A nanobody against a PEGA domain-containing protein

The surface this nanobody covers is a patch of strands and loops on a PEGA domain-containing protein from unclassified Candidatus Rokubacteria. It mixes charged side chains, exposed backbone and a little nonpolar surface. Nothing here is measured: the structures and all effects on binding are computed predictions.

Target sequence: MAGYLRVVLRDAAGLDVPGGRILLDGDDHGATPDTIEATLGDHRLAVTCLDRTVEPESRHVYVVACRPENAPVKRFTAA

Starting nanobody: QVQLQESGGGLVQAGGSLRLSCAASEHIFSRSALGWFRQAPGKEREFVAAISRSGRTTYYADSVKGRFTISRDNAKRTQYLQMSSLKPEDTAVYYCAASLYSAPSKTEELYHYWGQGTQVTVSS

Predicted complex (target, then binder):
Amino acid sequence: MAGYLRVVLRDAAGLDVPGGRILLDGDDHGATPDTIEATLGDHRLAVTCLDRTVEPESRHVYVVACRPENAPVKRFTAA
Amino acid sequence: QVQLQESGGGLVQAGGSLRLSCAASEHIFSRSALGWFRQAPGKEREFVAAISRSGRTTYYADSVKGRFTISRDNAKRTQYLQMSSLKPEDTAVYYCAASLYSAPSKTEELYHYWGQGTQVTVSS
Repeated sequence: MAGYLRVVLRDAAGLDVPGGRILLDGDDHGATPDTIEATLGDHRLAVTCLDRTVEPESRHVYVVACRPENAPVKRFTAA
Repeated sequence: QVQLQESGGGLVQAGGSLRLSCAASEHIFSRSALGWFRQAPGKEREFVAAISRSGRTTYYADSVKGRFTISRDNAKRTQYLQMSSLKPEDTAVYYCAASLYSAPSKTEELYHYWGQGTQVTVSS
């Protein structure tokens, strides 16, 4: 039984920003945008990017079982 | 050129406390998430603790959670690892690390600058 999160990094104008790293509970899960697998329950999700401030600094997310195509979208903004 | 410098290691009895310090150049300190890793003889280096550039987000290895506290002092350009309730299994060389990223990570590969290490020995 697995859950999924769709993680995206956008600028203030809503355009995709390349080069974001996805951190789940501090572990590197690759680059945005992506759909990542997560165990069920509580997690801390963050995105970090070189030379940019990313907001929010992190999100608490509660993961429920889903198919990858139904993954909730978690949006971060690069400044 | 030395960019990170650890200090404060030494010999301490089990149950004791020790504070490690890591001074960093302003250019690194002002931009970076910071961390501590450790390596016992014959073992792989392992994550201990990390703190975000802002100081608001921290992570700890399960083996040290509740006993160790990471902090940073921007005015002194120094991060600290306060170690309490020390156990013999905490014996290791402790490394200060800094990332090019502002968010902390448990992933060693996301740290780009490393100190020389300071020995901590916990006797029973």

Numbering is sequential along each chain. In the binder's CDR2, S52, S54 and T57 hydrogen-bond to target E57, while Y59 rests on target D25, G26 and R44. In CDR3, Y101 and A103 lie against target T48, and S105, K106 and T107 hydrogen-bond to the target's backbone. Each variant is made from the best design so far, the incumbent, and compared with it.

The first variant is T57I/L100M. Binder T57 bonds to target E57 through both backbone and side chain, and L100 grazes target L50. The pair is predicted to be beneficial and becomes the incumbent. I57 trades those bonds for packing against target R44 and E57, and M100 settles on L50. Either nonpolar contact could help, since even charged side chains have hydrocarbon stems.

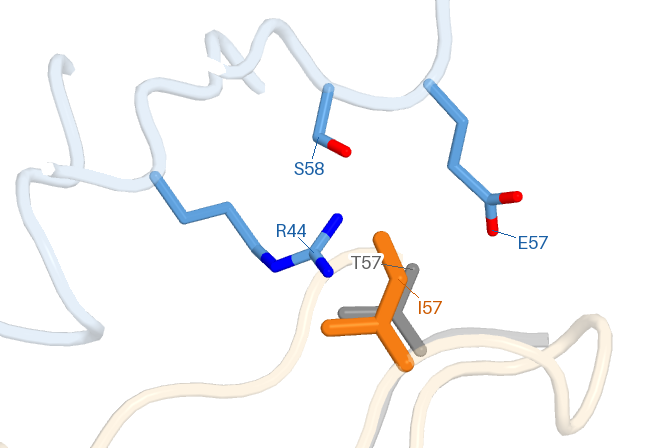
T57I beside target R44, E57 and S58, with the old side chain gray, the new one orange and target residues blue. Throughout, dashed lines are the polar contacts of just the one model drawn; only those that persist from model to model count as bonds in the text.

A33S/M100L changes a CDR1 alanine with no lasting target contact and removes the methionine from target L50. It is predicted to be beneficial, and both edits carry forward. S33 makes no lasting contact either, L100 again only grazes L50, and binder Y59 loses a hydrogen bond to target G26. These contacts do not explain the gain.

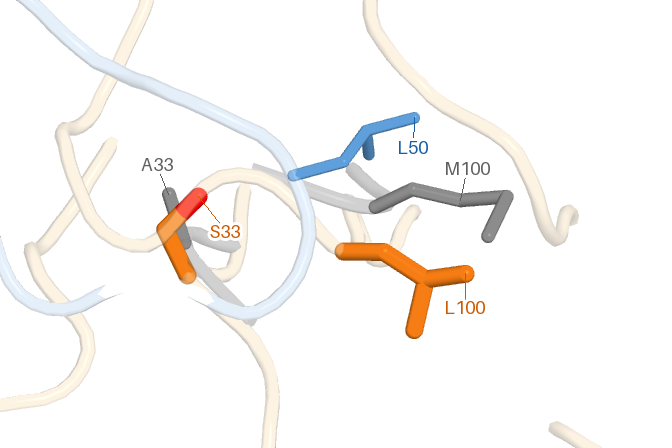
M100L and A33S, with target L50.

R31S/P104H replaces two marginal contacts: R31 brushes target D51, and P104 brushes target L23 and G26. The predicted effect is strongly deleterious. The variant cannot be placed reliably on the target, so the cause is unclear and could lie with either edit.

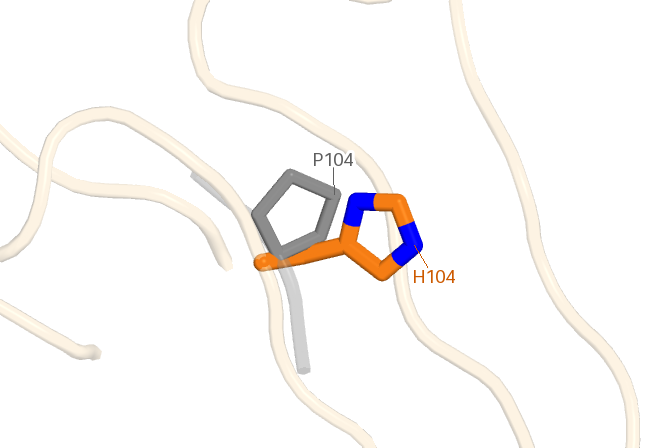
P104H, with no target residue near enough to draw.

S102N alters a serine whose backbone hydrogen-bonds to target T48. The edit is predicted to be deleterious. Asparagine keeps that bond and adds one from its side chain, while binder L100 closes on target L50. The new bond may not repay the cost of stripping water from an amide.

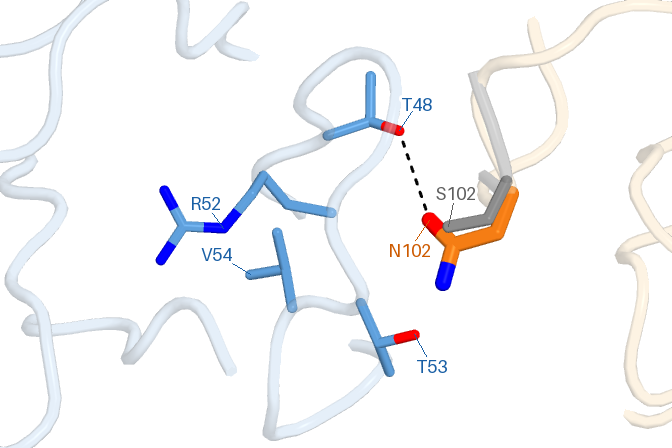
S102N beside target T48, R52, T53 and V54.

In L100I/Y101M, the outgoing leucine grazes target L50, and the tyrosine lies across target R21, T48, C49 and L50. Together the edits are predicted to be strongly deleterious. No dependable bound structure emerges. Loss of the broad ring is a plausible cause, but this variant cannot separate the two edits.

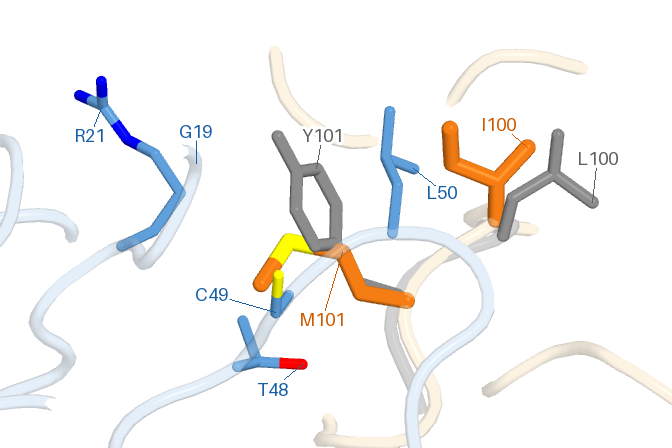
Y101M and L100I laid onto the earlier design's pose, with target R21, T48, C49 and L50.

Y101M alone removes the same ring from target R21, T48, C49 and L50. It is predicted to be deleterious, though less so than the pair. Methionine retains only T48, and binder A103 no longer packs there. Hydrogen bonds gained from binder S52 to target E57 and between the backbones of binder L100 and target D51 apparently cannot make up for the lost coverage.

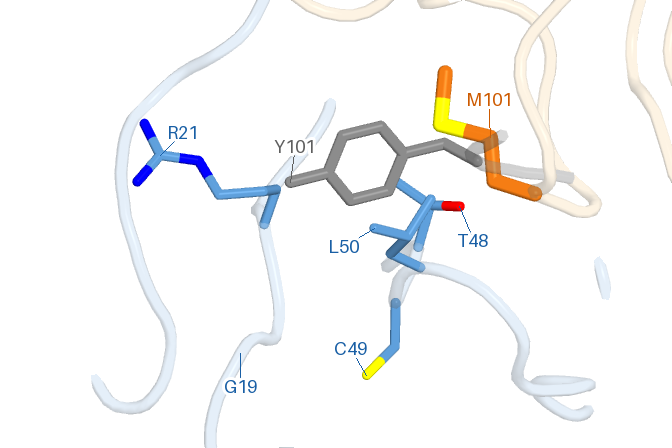
Y101M among target G19, R21, T48, C49 and L50.

T107S trims a methyl group from a threonine that leans on target D28 and bonds to its backbone. The prediction is neutral, so the incumbent stays. Serine loses the packing but keeps the bond, suggesting that the methyl contributes little.

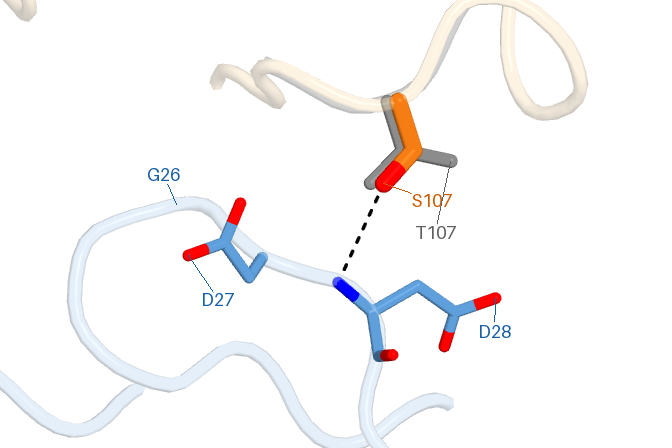
T107S beside target G26, D27 and D28.

R53L/Y101N replaces an arginine that skims target T53, along with the tyrosine covering target R21 and T48 through L50. This combination is predicted to be strongly deleterious. L53 just reaches target E57, and N101 holds only T48. Binder R56 loses its salt bridge to E57, and Y59 and A103 also lose contacts, although S54, L100 and H112 gain some. The missing ring probably contributes, but R53L may share the cost.

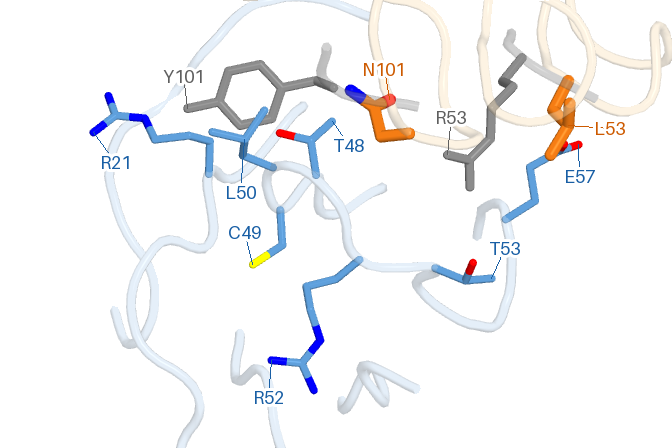
Y101N and R53L, with target residues including R21, T48, L50, T53 and E57.

L100I by itself swaps the leucine grazing target L50 for its isomer. A strongly deleterious effect is predicted. Isoleucine actually packs more fully on L50, so lost contact is no explanation. Its branch next to the backbone may strain the CDR3 loop in a way that leucine and methionine do not.

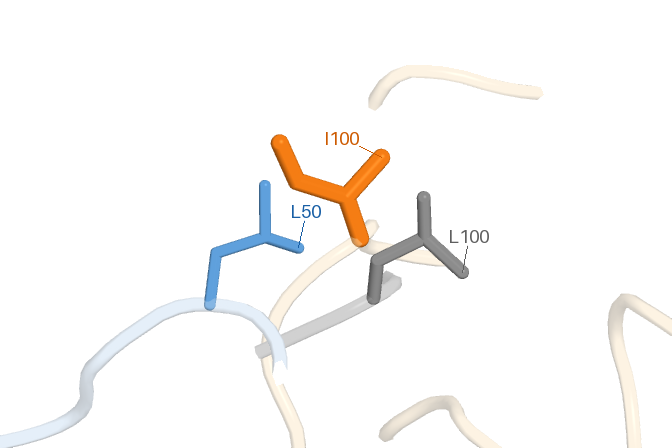
L100I beside target L50.

P104A replaces the proline that lightly touches target L23 and G26. Predicted to be strongly beneficial, it becomes the incumbent. Alanine touches the same residues just as lightly, while binder S52 regains its hydrogen bond to target E57. Removing proline's backbone constraint may let the loop, and with it the whole nanobody, seat better.

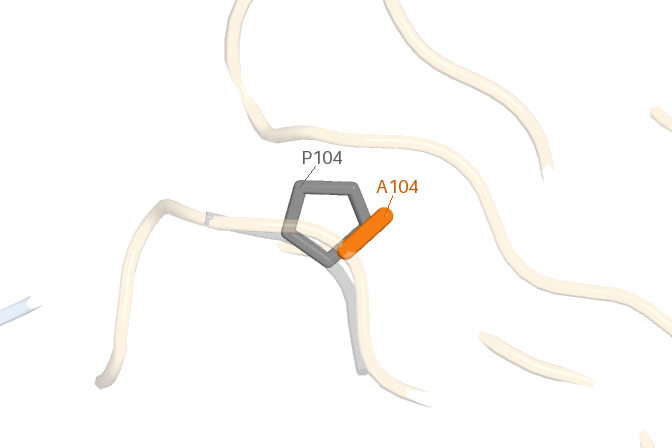
P104A, with no target residue within drawing range.

I57V/S105Y shortens the isoleucine resting on target E57 and replaces a serine bonded to the backbone of target G26. The variant is predicted to be strongly deleterious. Valine packs against target R44 and E57, while tyrosine lies on target L23 and G26 without the hydrogen bond. That lost bond is a likely cost, although neither edit is tested alone.

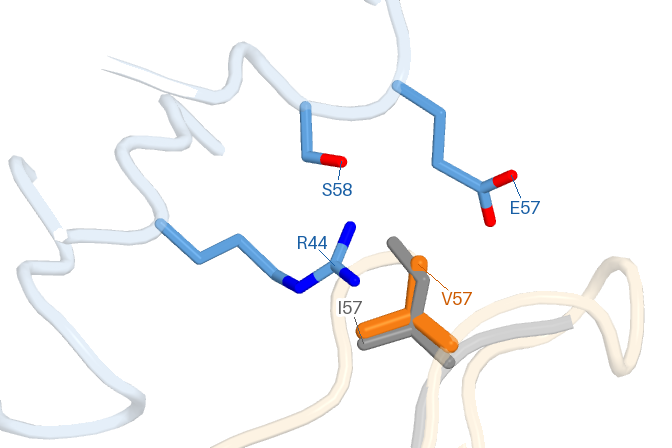
I57V beside target R44, E57 and S58.

S54K/Y101F removes two hydroxyls, one from a serine bonded to target E57 and one from the ring spanning target R21 and T48 through L50. The predicted outcome is strongly deleterious. Phenylalanine keeps all the ring's packing partners, whereas lysine hardly reaches E57 despite its complementary charge. This points toward the lost serine bond, without excluding a role for the tyrosine hydroxyl.

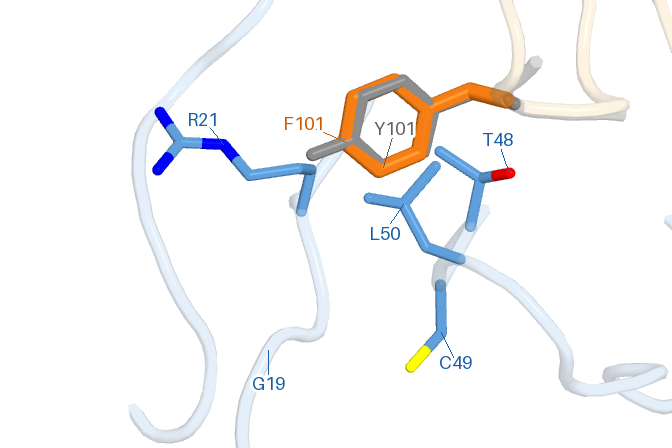
Y101F among target G19, R21, T48, C49 and L50.

I57T/H112F changes the isoleucine against target E57 and a histidine at the edge of target L50. The two are predicted to be strongly deleterious together. Threonine exchanges packing for a hydrogen bond to E57, and F112 finds no stable contact. As in the first variant, a nonpolar residue seems preferable at binder position 57, but a second edit clouds both comparisons.

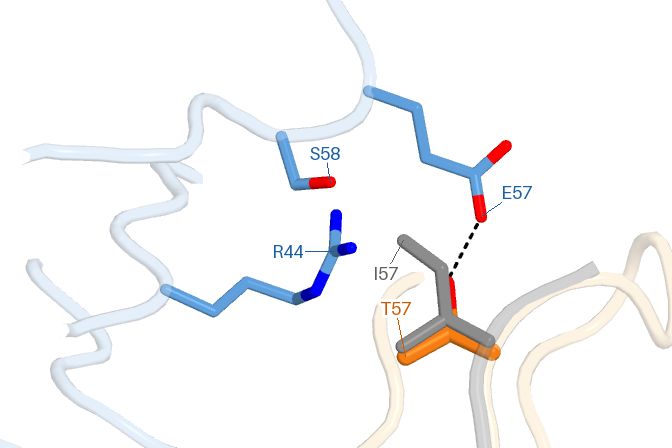
I57T beside target R44, E57 and S58.

S102Q lengthens the residue whose backbone bonds to target T48. It is predicted to be neutral and is not kept. Glutamine preserves the backbone bond and adds no other. Size alone is therefore unlikely to explain the asparagine result; the longer side chain may leave its amide in water.

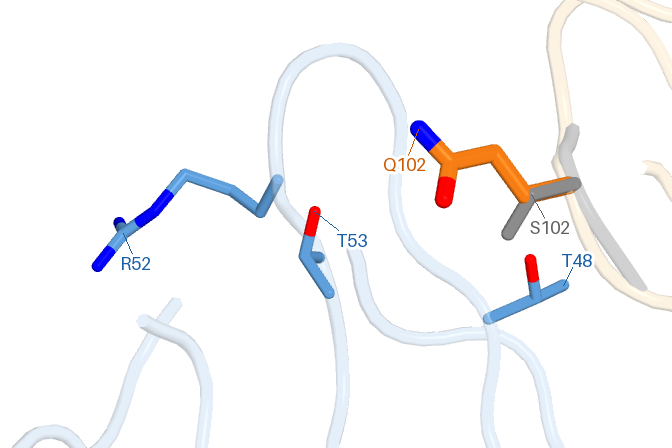
S102Q beside target T48, R52 and T53.

R56G/A104V removes the arginine salt-bridged to target E57 and enlarges the alanine brushing target L23 and G26. The prediction is strongly deleterious. Glycine has no lasting contact, valine gains none over alanine, and binder S102 loses its backbone bond to target T48. The missing charge pair, a loop disturbed by valine, or both could be responsible.

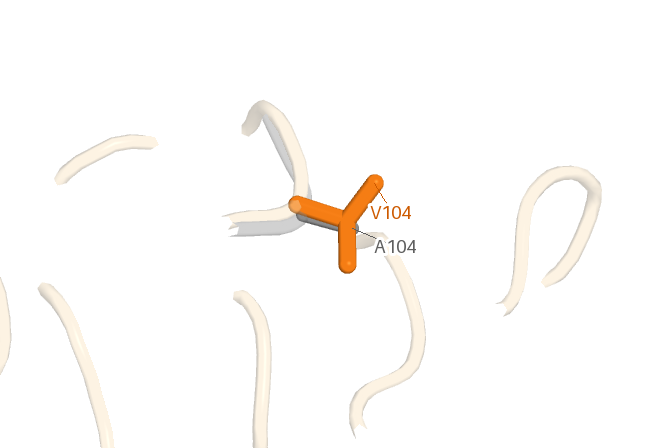
A104V, with no target residue close enough to show.

L110F puts a ring in place of the leucine resting on target D28. This edit is predicted to be deleterious. Phenylalanine lies instead on target R21, L23 and T48, and binder S102 and A103 both lose their backbone bonds to T48. The ring appears to gain its contacts by displacing the loop.

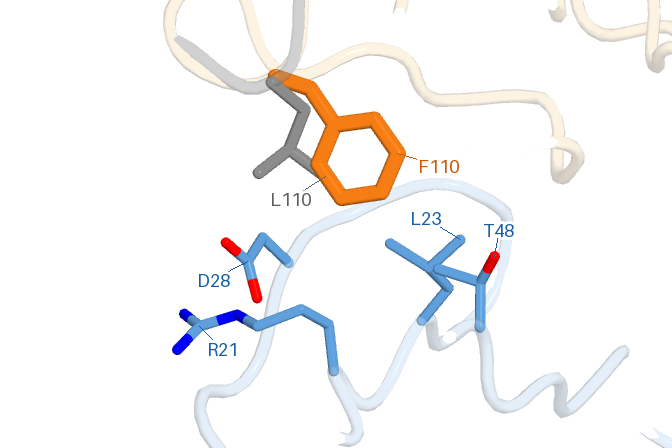
L110F among target R21, L23, D28 and T48.

The best design overall carries A33S/T57I/P104A. Together these edits are predicted to be strongly beneficial relative to the start, and the interface is modelled with confidence.

Final nanobody: QVQLQESGGGLVQAGGSLRLSCAASEHIFSRSSLGWFRQAPGKEREFVAAISRSGRITYYADSVKGRFTISRDNAKRTQYLQMSSLKPEDTAVYYCAASLYSAASKTEELYHYWGQGTQVTVSS

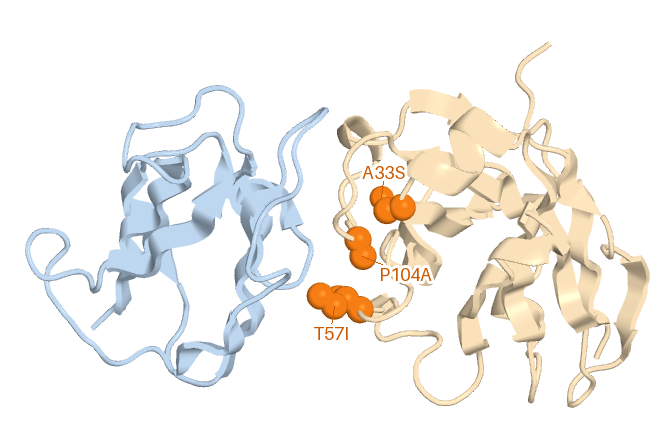
The final complex, with the target pale blue, the binder pale orange and side chains that differ from the start as orange spheres.

The predictions favor a binder that engages three parts of this target. Around target E57, they favor small hydrogen-bond donors at binder positions 52 and 54, arginine at 56 and probably isoleucine at 57, with Y59 lying on target D25, G26 and R44. Over target R21 and T48 through L50, they favor an aromatic ring at binder 101, with tyrosine best supported, followed by backbone bonds from 102 and 103 to T48. Along target D25 through D28, they favor hydrogen bonds to the backbone from binder S105, K106 and a threonine or serine at 107, with leucine at 110 resting on D28.

Loop shape seems to matter alongside contact: in the binder, the predictions prefer alanine to proline at 104 and leucine to isoleucine at 100, though the preferred residues scarcely touch the target. They disfavor losing the ring at 101, asparagine at 102 and phenylalanine at 110, and they caution against adding bulk at the expense of the hydrogen bonds that hold CDR3 to the target.